# Side-chain changes in a minibinder for a mycobacterial acetyltransferase

Target, a ribosomal protein N-acetylase from Mycobacteriaceae: MRAGATPTGGSDGGGTGRMDHRTPSPMTIRGLHSGDYDAVVGLVADLNAEERYLRFLTPYPMYVGEWALSLTAPSDHVVAIGAFESGELIGVANYVGLPRPGYAEVAVVVAHGQHQRGVGTALLMALGQIAKESGVNHFVADVLAENQLVRDMLRDAGWPTTQRRDGELLRIEVNLDAAGHIARG

Starting binder, 89 residues: MSVDEEFFRLLEENEPEKAFNVLVKEMRRQGRKALEEGKIDEFRENLGKRSPIGRFTDKFMEFAAKRGLSLSFLIRRFREYIEYYKKNR

The predicted pose of the binder on its target:
Amino acid sequence: MRAGATPTGGSDGGGTGRMDHRTPSPMTIRGLHSGDYDAVVGLVADLNAEERYLRFLTPYPMYVGEWALSLTAPSDHVVAIGAFESGELIGVANYVGLPRPGYAEVAVVVAHGQHQRGVGTALLMALGQIAKESGVNHFVADVLAENQLVRDMLRDAGWPTTQRRDGELLRIEVNLDAAGHIARG
Amino acid sequence: MSVDEEFFRLLEENEPEKAFNVLVKEMRRQGRKALEEGKIDEFRENLGKRSPIGRFTDKFMEFAAKRGLSLSFLIRRFREYIEYYKKNR
């Protein structure tokens, strides 16, 4: 989205506009806290029904408030971050440590209309760096096999992945210790 | 055998991975039908109220959500919930 209304760059017919100084809204990634609760609930509410189904196994998840609390309340086992653009939450990602040392379950939700902009990939890269600093070197995700968006985001983050089908689900493992490159898809 | 009977039989036979696949398959079937028919409210009612597998699923989702987990990554929480369910039935 272009920020700033614009004045007539066209005053000008062929000239520059005084709005040429307009900059894209930068995406900011930071940890979630209790003040983000309403925004996290709103993120899920703004998904369409298919997005909710693919993420939560239901087009209308009944426990969104409990889920949002788990991401925004203080925790020693959940690490959750959000991406913000112009103060608006446009995606979240989190991991939860598993009993197997160095392994964590990972999840990501990108706001409706924000797919294909690299939001999920940026969140996963940031989360992966936090995880590595905390001694986590593998992410695990179980996703519906038809959930192409999450599969693409994990691939695009640039770490090696493996996948195994188990019925209706794919298990994806991400190796955070291997060299990765954001620009690789 | 009904989906409910198959599901609970698999729990009793200690086949949690197979039981989870039955649950996911049934939730996919009901969810897709609700989306195609525009009956999302009816889907919610059925999942939570009308069948044994639906009532199980409702409680499982509550259990998982309260423990700070992504609902889309449920198989580990499903195993934990089966242990809880068996102790409390």

The target site includes an aromatic-rich stretch from Tyr53 to Trp67, strands bearing Val96, Glu105 and Asp142, and an acidic patch of Glu146, Asp166 and Glu168. All structures and outcomes here are model predictions, untested by experiment.

Each variant modifies the best design so far. Changed residues are the binder's, and the partners they touch are the target's.

## V22L/F73N

Q: Val22 has no steady partner, while Phe73 rests on target strand residues including Ala107 and Val143. What verdict would you give V22L/F73N?

A: Unfavourable; predicted binding goes down. The binder cannot be placed reliably. Losing the aromatic ring is a plausible cause, though neither change is tried alone.

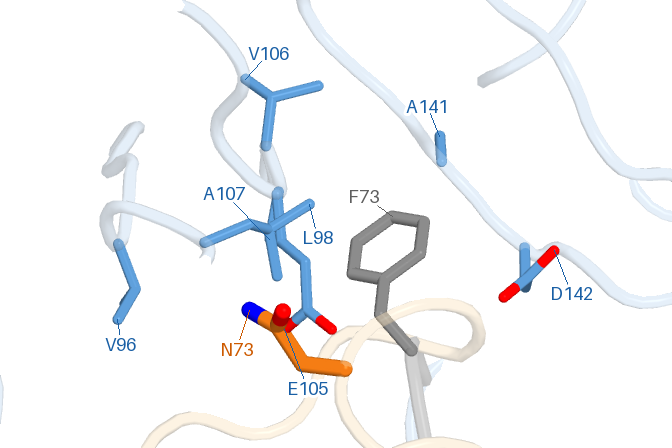
F73N overlaid on the earlier complex near target Glu105, Ala107 and Asp142, with the old side chain gray, the new orange and the target blue. Here and below, any dashes link polar atoms that lie close in one sampled model; the text follows the consensus of the predictions, so the two can differ.

## N21F

Q: Asn21 hydrogen-bonds to target Asp166. True or false: N21F strengthens binding.

A: False; modelled binding gets weaker. No dependable bound arrangement emerges, perhaps because phenylalanine cannot donate that hydrogen bond.

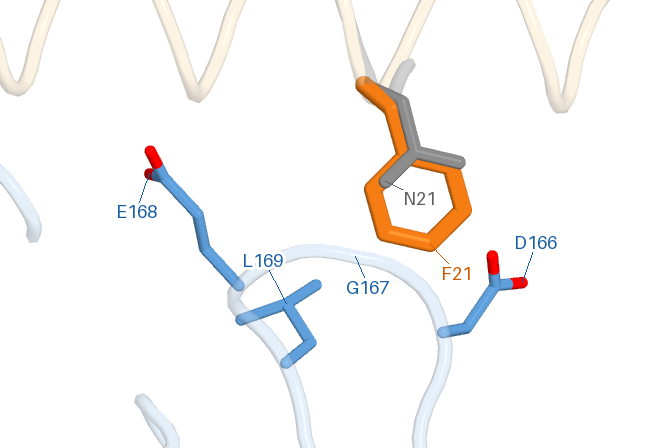
N21F beside target Asp166, Glu168 and Leu169.

## D58Y

Q: Asp58 lies against target Tyr63 and hydrogen-bonds to it. If the design acquires D58Y, which way would binding move?

A: Probably nowhere; the prediction stays about flat. Tyr58 only grazes Tyr63, while binder Phe73 gains contact with Glu105. The hydrogen bond seems dispensable.

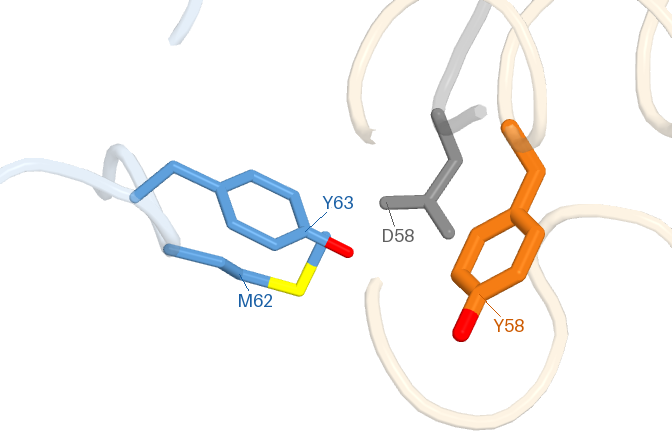
D58Y beside target Met62 and Tyr63.

## M27G/K66R/S70D

Q: Met27 touches target Leu57, Lys66 brushes Glu66, and Ser70 hydrogen-bonds to Arg55. Would M27G/K66R/S70D hurt binding?

A: Yes, it's predicted to hurt. The binder's placement becomes uncertain. Glycine removes a nonpolar side chain and can loosen a helix, but the other changes may contribute.

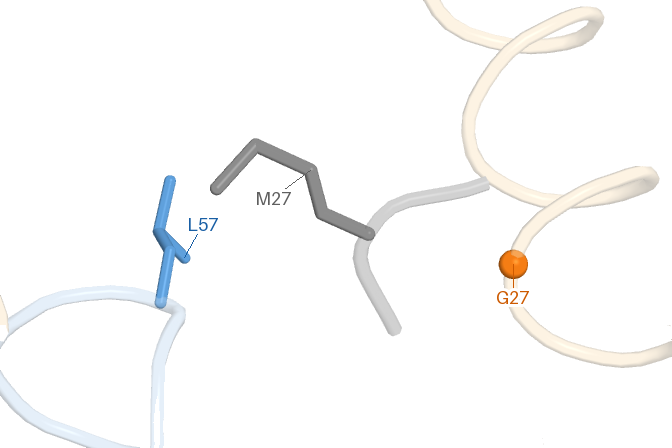
M27G overlaid on the earlier complex near target Leu57.

## K25H/R44I

Q: Lys25 lies against target Glu168, and Arg44 against Tyr60. How would you judge K25H/R44I?

A: Unfavourable; computed binding drops. There is no reliable complex to inspect, but the shorter side chains may fail to reach those partners.

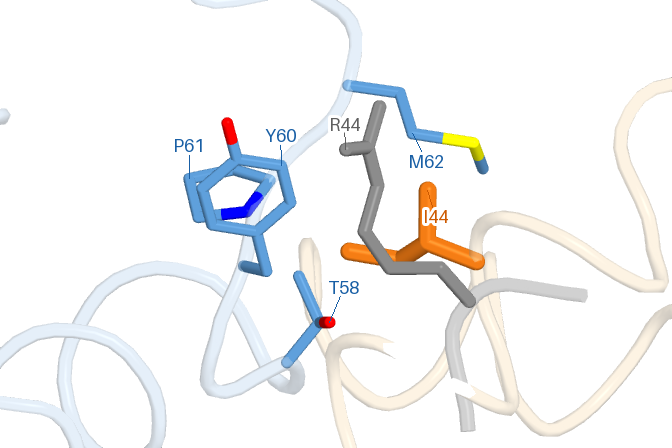
R44I overlaid on the earlier complex near target Thr58, Tyr60 and Pro61.

## R28I/L35V/S70R

Q: Arg28 forms salt bridges with target Glu146 and Glu168, Leu35 touches Ala49, Tyr53 and Pro59, and Ser70 bonds to Arg55. True or false: R28I/L35V/S70R strengthens binding.

A: False; predicted binding weakens. The model settles on no clear arrangement. Isoleucine's inability to form salt bridges is one possible cause among several.

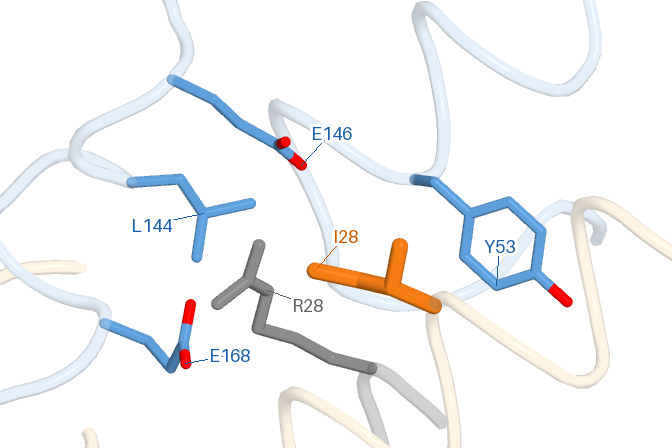
R28I among target Tyr53, Leu144, Glu146 and Glu168.

## F20R/V24I/S70M

Q: Phe20 touches target Leu169, Val24 touches Glu168, and Ser70 bonds to Arg55. With F20R/V24I/S70M, where would binding go?

A: Upward, the model predicts, making this the best design so far. Arg20 forms a salt bridge with Asp166, Ile24 meets Leu169, and Met70 nestles against Phe56 and Trp67. Charge pairing and nonpolar burial may both help, though their shares cannot be separated.

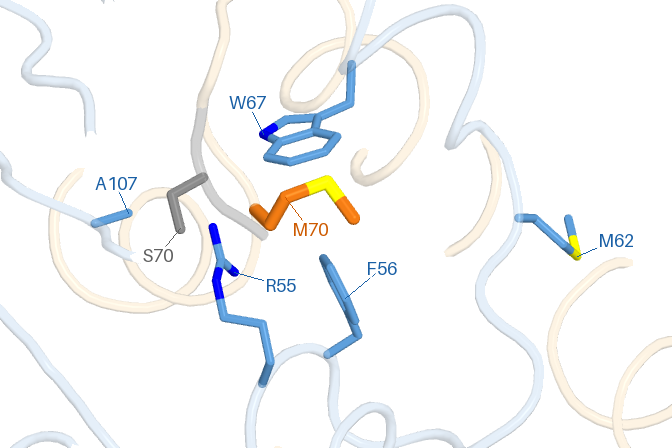
S70M near target Arg55, Phe56 and Trp67.

## L71V/L74V

Q: Leu71 now touches target Leu57 and Leu169, while Leu74 has no steady partner. Would L71V/L74V hurt binding?

A: No, it is predicted to help greatly, and both changes are kept. Val71 sits against Phe56 and Leu57, and Val74 against Leu98 and Glu105. Binder Arg20 gains a salt bridge to Asp142, although binder Ser72 and Ile75 lose contacts. The smaller side chains may let the loop seat more snugly.

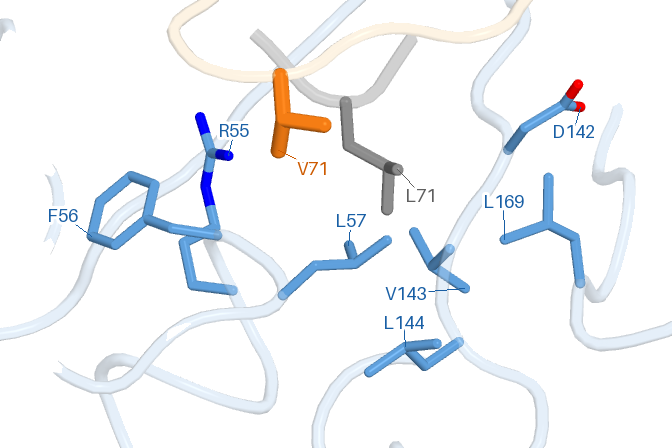
L71V near target Phe56, Leu57 and Leu169.

## I24V

Q: Ile24 contacts target Glu168 and Leu169. What is your verdict on I24V?

A: Neutral; predicted binding is about flat, so Ile24 stays. Valine keeps both partners and adds Leu57, suggesting that either branched side chain fits.

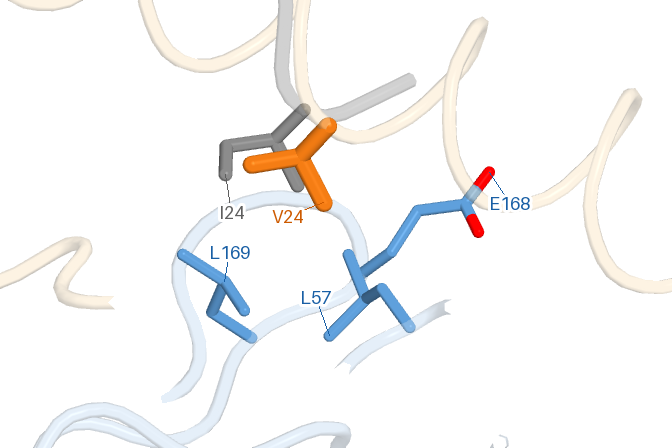
I24V beside target Leu57, Glu168 and Leu169.

## E62Y/K66H/R77Y

Q: Glu62 touches target Tyr63 and sits near the like-charged Glu66, which binder Lys66 contacts. Arg77 bonds to the backbone of Val96 and Gly97 and pairs with Glu105. True or false: E62Y/K66H/R77Y strengthens binding.

A: False; modelled binding gets much weaker. No trustworthy complex results. Losing Arg77's polar network may outweigh any relief of charge repulsion, though no change is isolated.

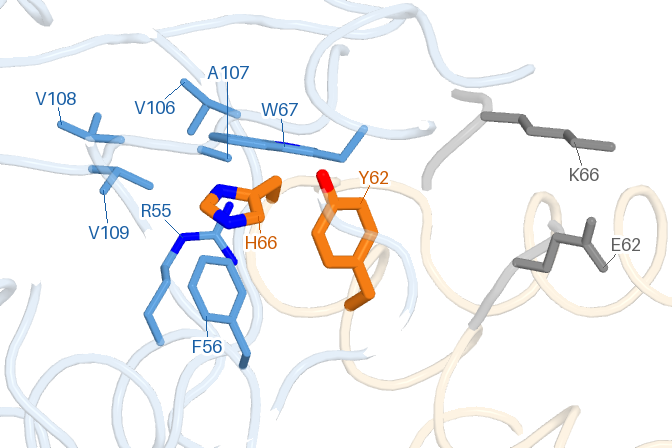
E62Y/K66H overlaid on the earlier complex, with target Arg55, Phe56, Trp67 and Ala107.

## R76E

Q: Arg76 leans on target Pro99. If the design acquires R76E, which way would binding move?

A: Upward, by prediction, and the change is carried forward. Glu76 touches Leu98 and forms a salt bridge with Arg171. The charge reversal probably suits this basic spot on the target.

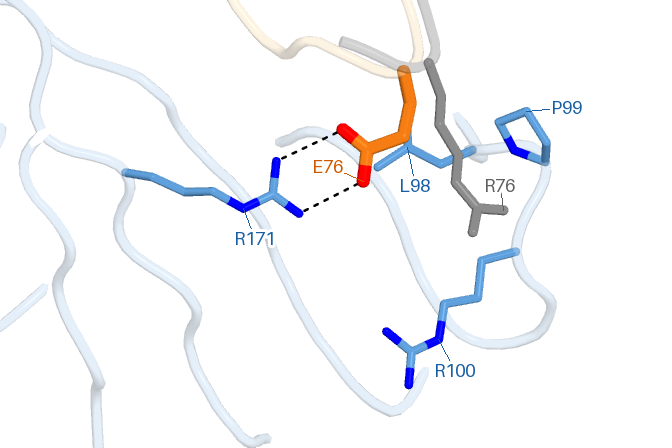
R76E near target Leu98, Pro99 and Arg171.

## R28K

Q: Arg28 pairs with target Glu146 and Glu168 and has a backbone hydrogen bond with Tyr53. Would R28K hurt binding?

A: No, the model expects no real effect, and Arg28 stays. Lysine preserves those interactions and also touches Leu57 and Leu144, so positive charge appears to be what counts.

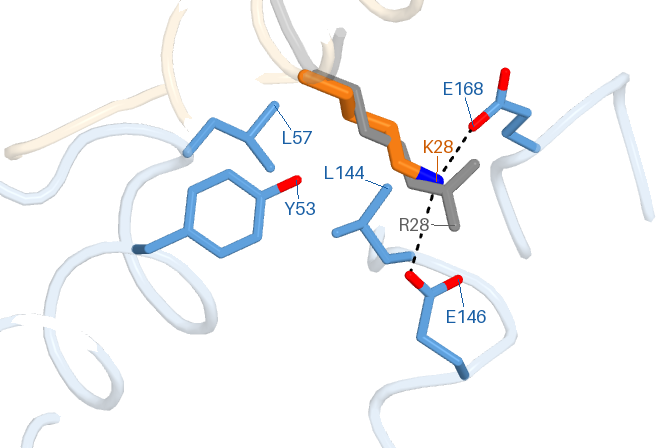
R28K among target Tyr53, Glu146 and Glu168.

## E76F/R77L

Q: Glu76 pairs with target Arg171, while Arg77 holds Val96, Gly97 and Glu105. What verdict would you give E76F/R77L?

A: Unfavourable; predicted binding falls. Phe76 lies on Leu98 and Pro99, but Leu77 finds no lasting partner. Nonpolar contact apparently cannot replace the lost salt bridges and hydrogen bonds.

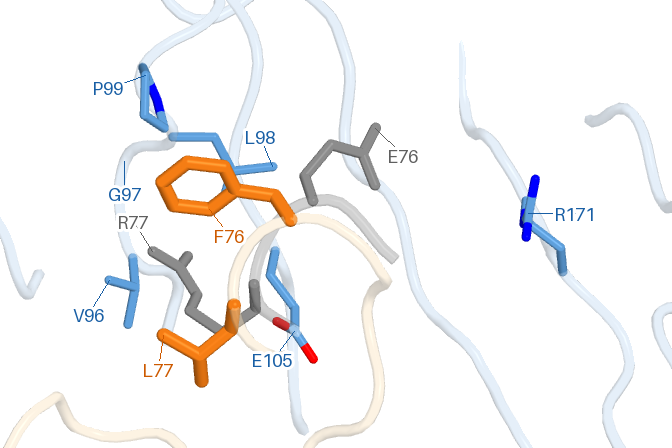
E76F/R77L near target Leu98, Pro99, Glu105 and Arg171.

## R44L/M70I/F73H

Q: Arg44 now touches target Thr58, Met70 sits among Phe56, Pro61, Val64 and Trp67, and Phe73 meets Leu57. True or false: R44L/M70I/F73H strengthens binding.

A: False; computed binding is far weaker. Leu44 and Ile70 make no steady contact, and His73 only skims Glu105. Branched isoleucine may fit poorly where flexible methionine reaches in, but any of these changes could be responsible.

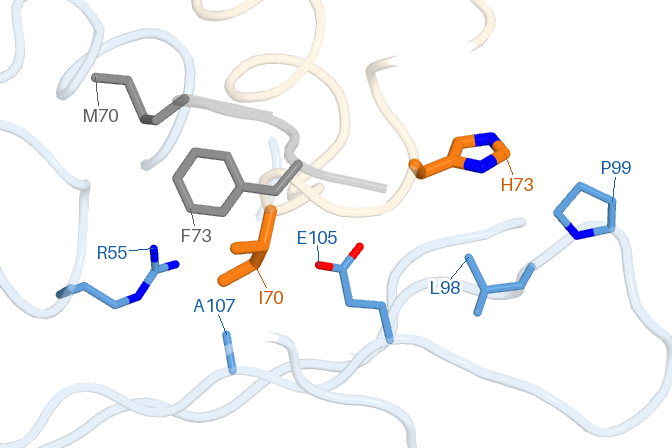
M70I/F73H near target Arg55, Leu98 and Glu105, with the old binder overlaid on the new complex.

## V74M/I75V/R77K

Q: Val74 contacts target Leu98, Glu105 and Val140 through Asp142, Ile75 grazes Asp142 and Arg171, and Arg77 holds Val96, Gly97 and Glu105. Where would V74M/I75V/R77K move binding?

A: Downward, the model predicts. Met74 keeps most partners and Val75 remains peripheral, but Lys77 loses the backbone bonds and salt bridge. This suggests that charge alone cannot replace arginine's forked hydrogen-bonding group, although R77K is not tried separately.

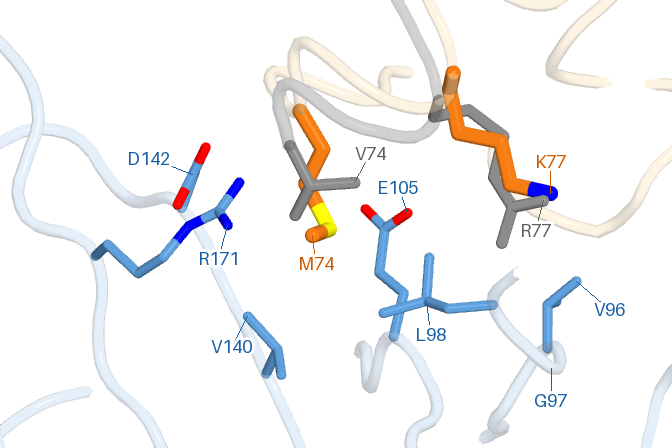
V74M/R77K near target Val96, Gly97, Glu105 and Asp142.

## K39W/R67S

Q: Lys39 just reaches target Tyr60, and Arg67 brushes target Ser70, Val78 and Val96. Would K39W/R67S hurt binding?

A: No, little effect is predicted, and neither change is kept. Trp39 makes a backbone hydrogen bond with Tyr60, while Ser67 stays at the margin. Neither side chain seems to bear much load.

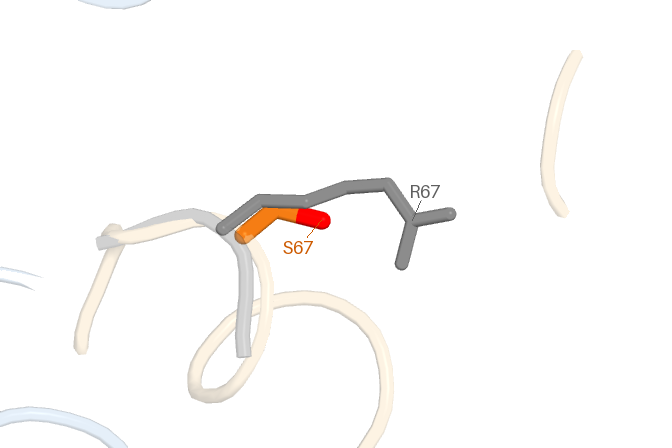
R67S, with no target residue close enough to draw.

## The resulting design

The best design overall carries F20R/V24I/S70M/L71V/L74V/R76E and is predicted to bind far better than the start, with a confidently modelled interface.

Final sequence: MSVDEEFFRLLEENEPEKARNVLIKEMRRQGRKALEEGKIDEFRENLGKRSPIGRFTDKFMEFAAKRGLMVSFVIERFREYIEYYKKNR

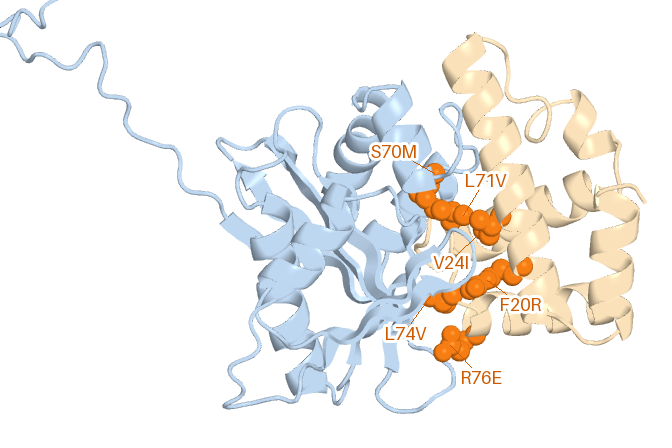
The whole final complex, with the target pale blue, the binder pale orange and side chains that differ from the start as orange spheres.

## What this target wants

The predictions favor positive charge facing the target's acidic residues: binder Arg20 near Asp142 and Asp166, and arginine or lysine at position 28 near Glu146 and Glu168. On the same helix, they favor hydrogen-bonding Asn21 and either isoleucine or valine at position 24.

In the binder's loop, they favor flexible Met70 against target Phe56 and Trp67, compact valines at 71 and 74, and retention of Phe73. Just beyond, binder Glu76 complements target Arg171, while binder Arg77 grips Glu105 and the nearby backbone. Binder positions 39, 58 and 67 appear more tolerant.

The predictions disfavor phenylalanine at 21. Evidence from combined changes also argues against replacing Arg77, removing the charge at 28 or 44, shortening Met70, or putting a polar side chain at 73.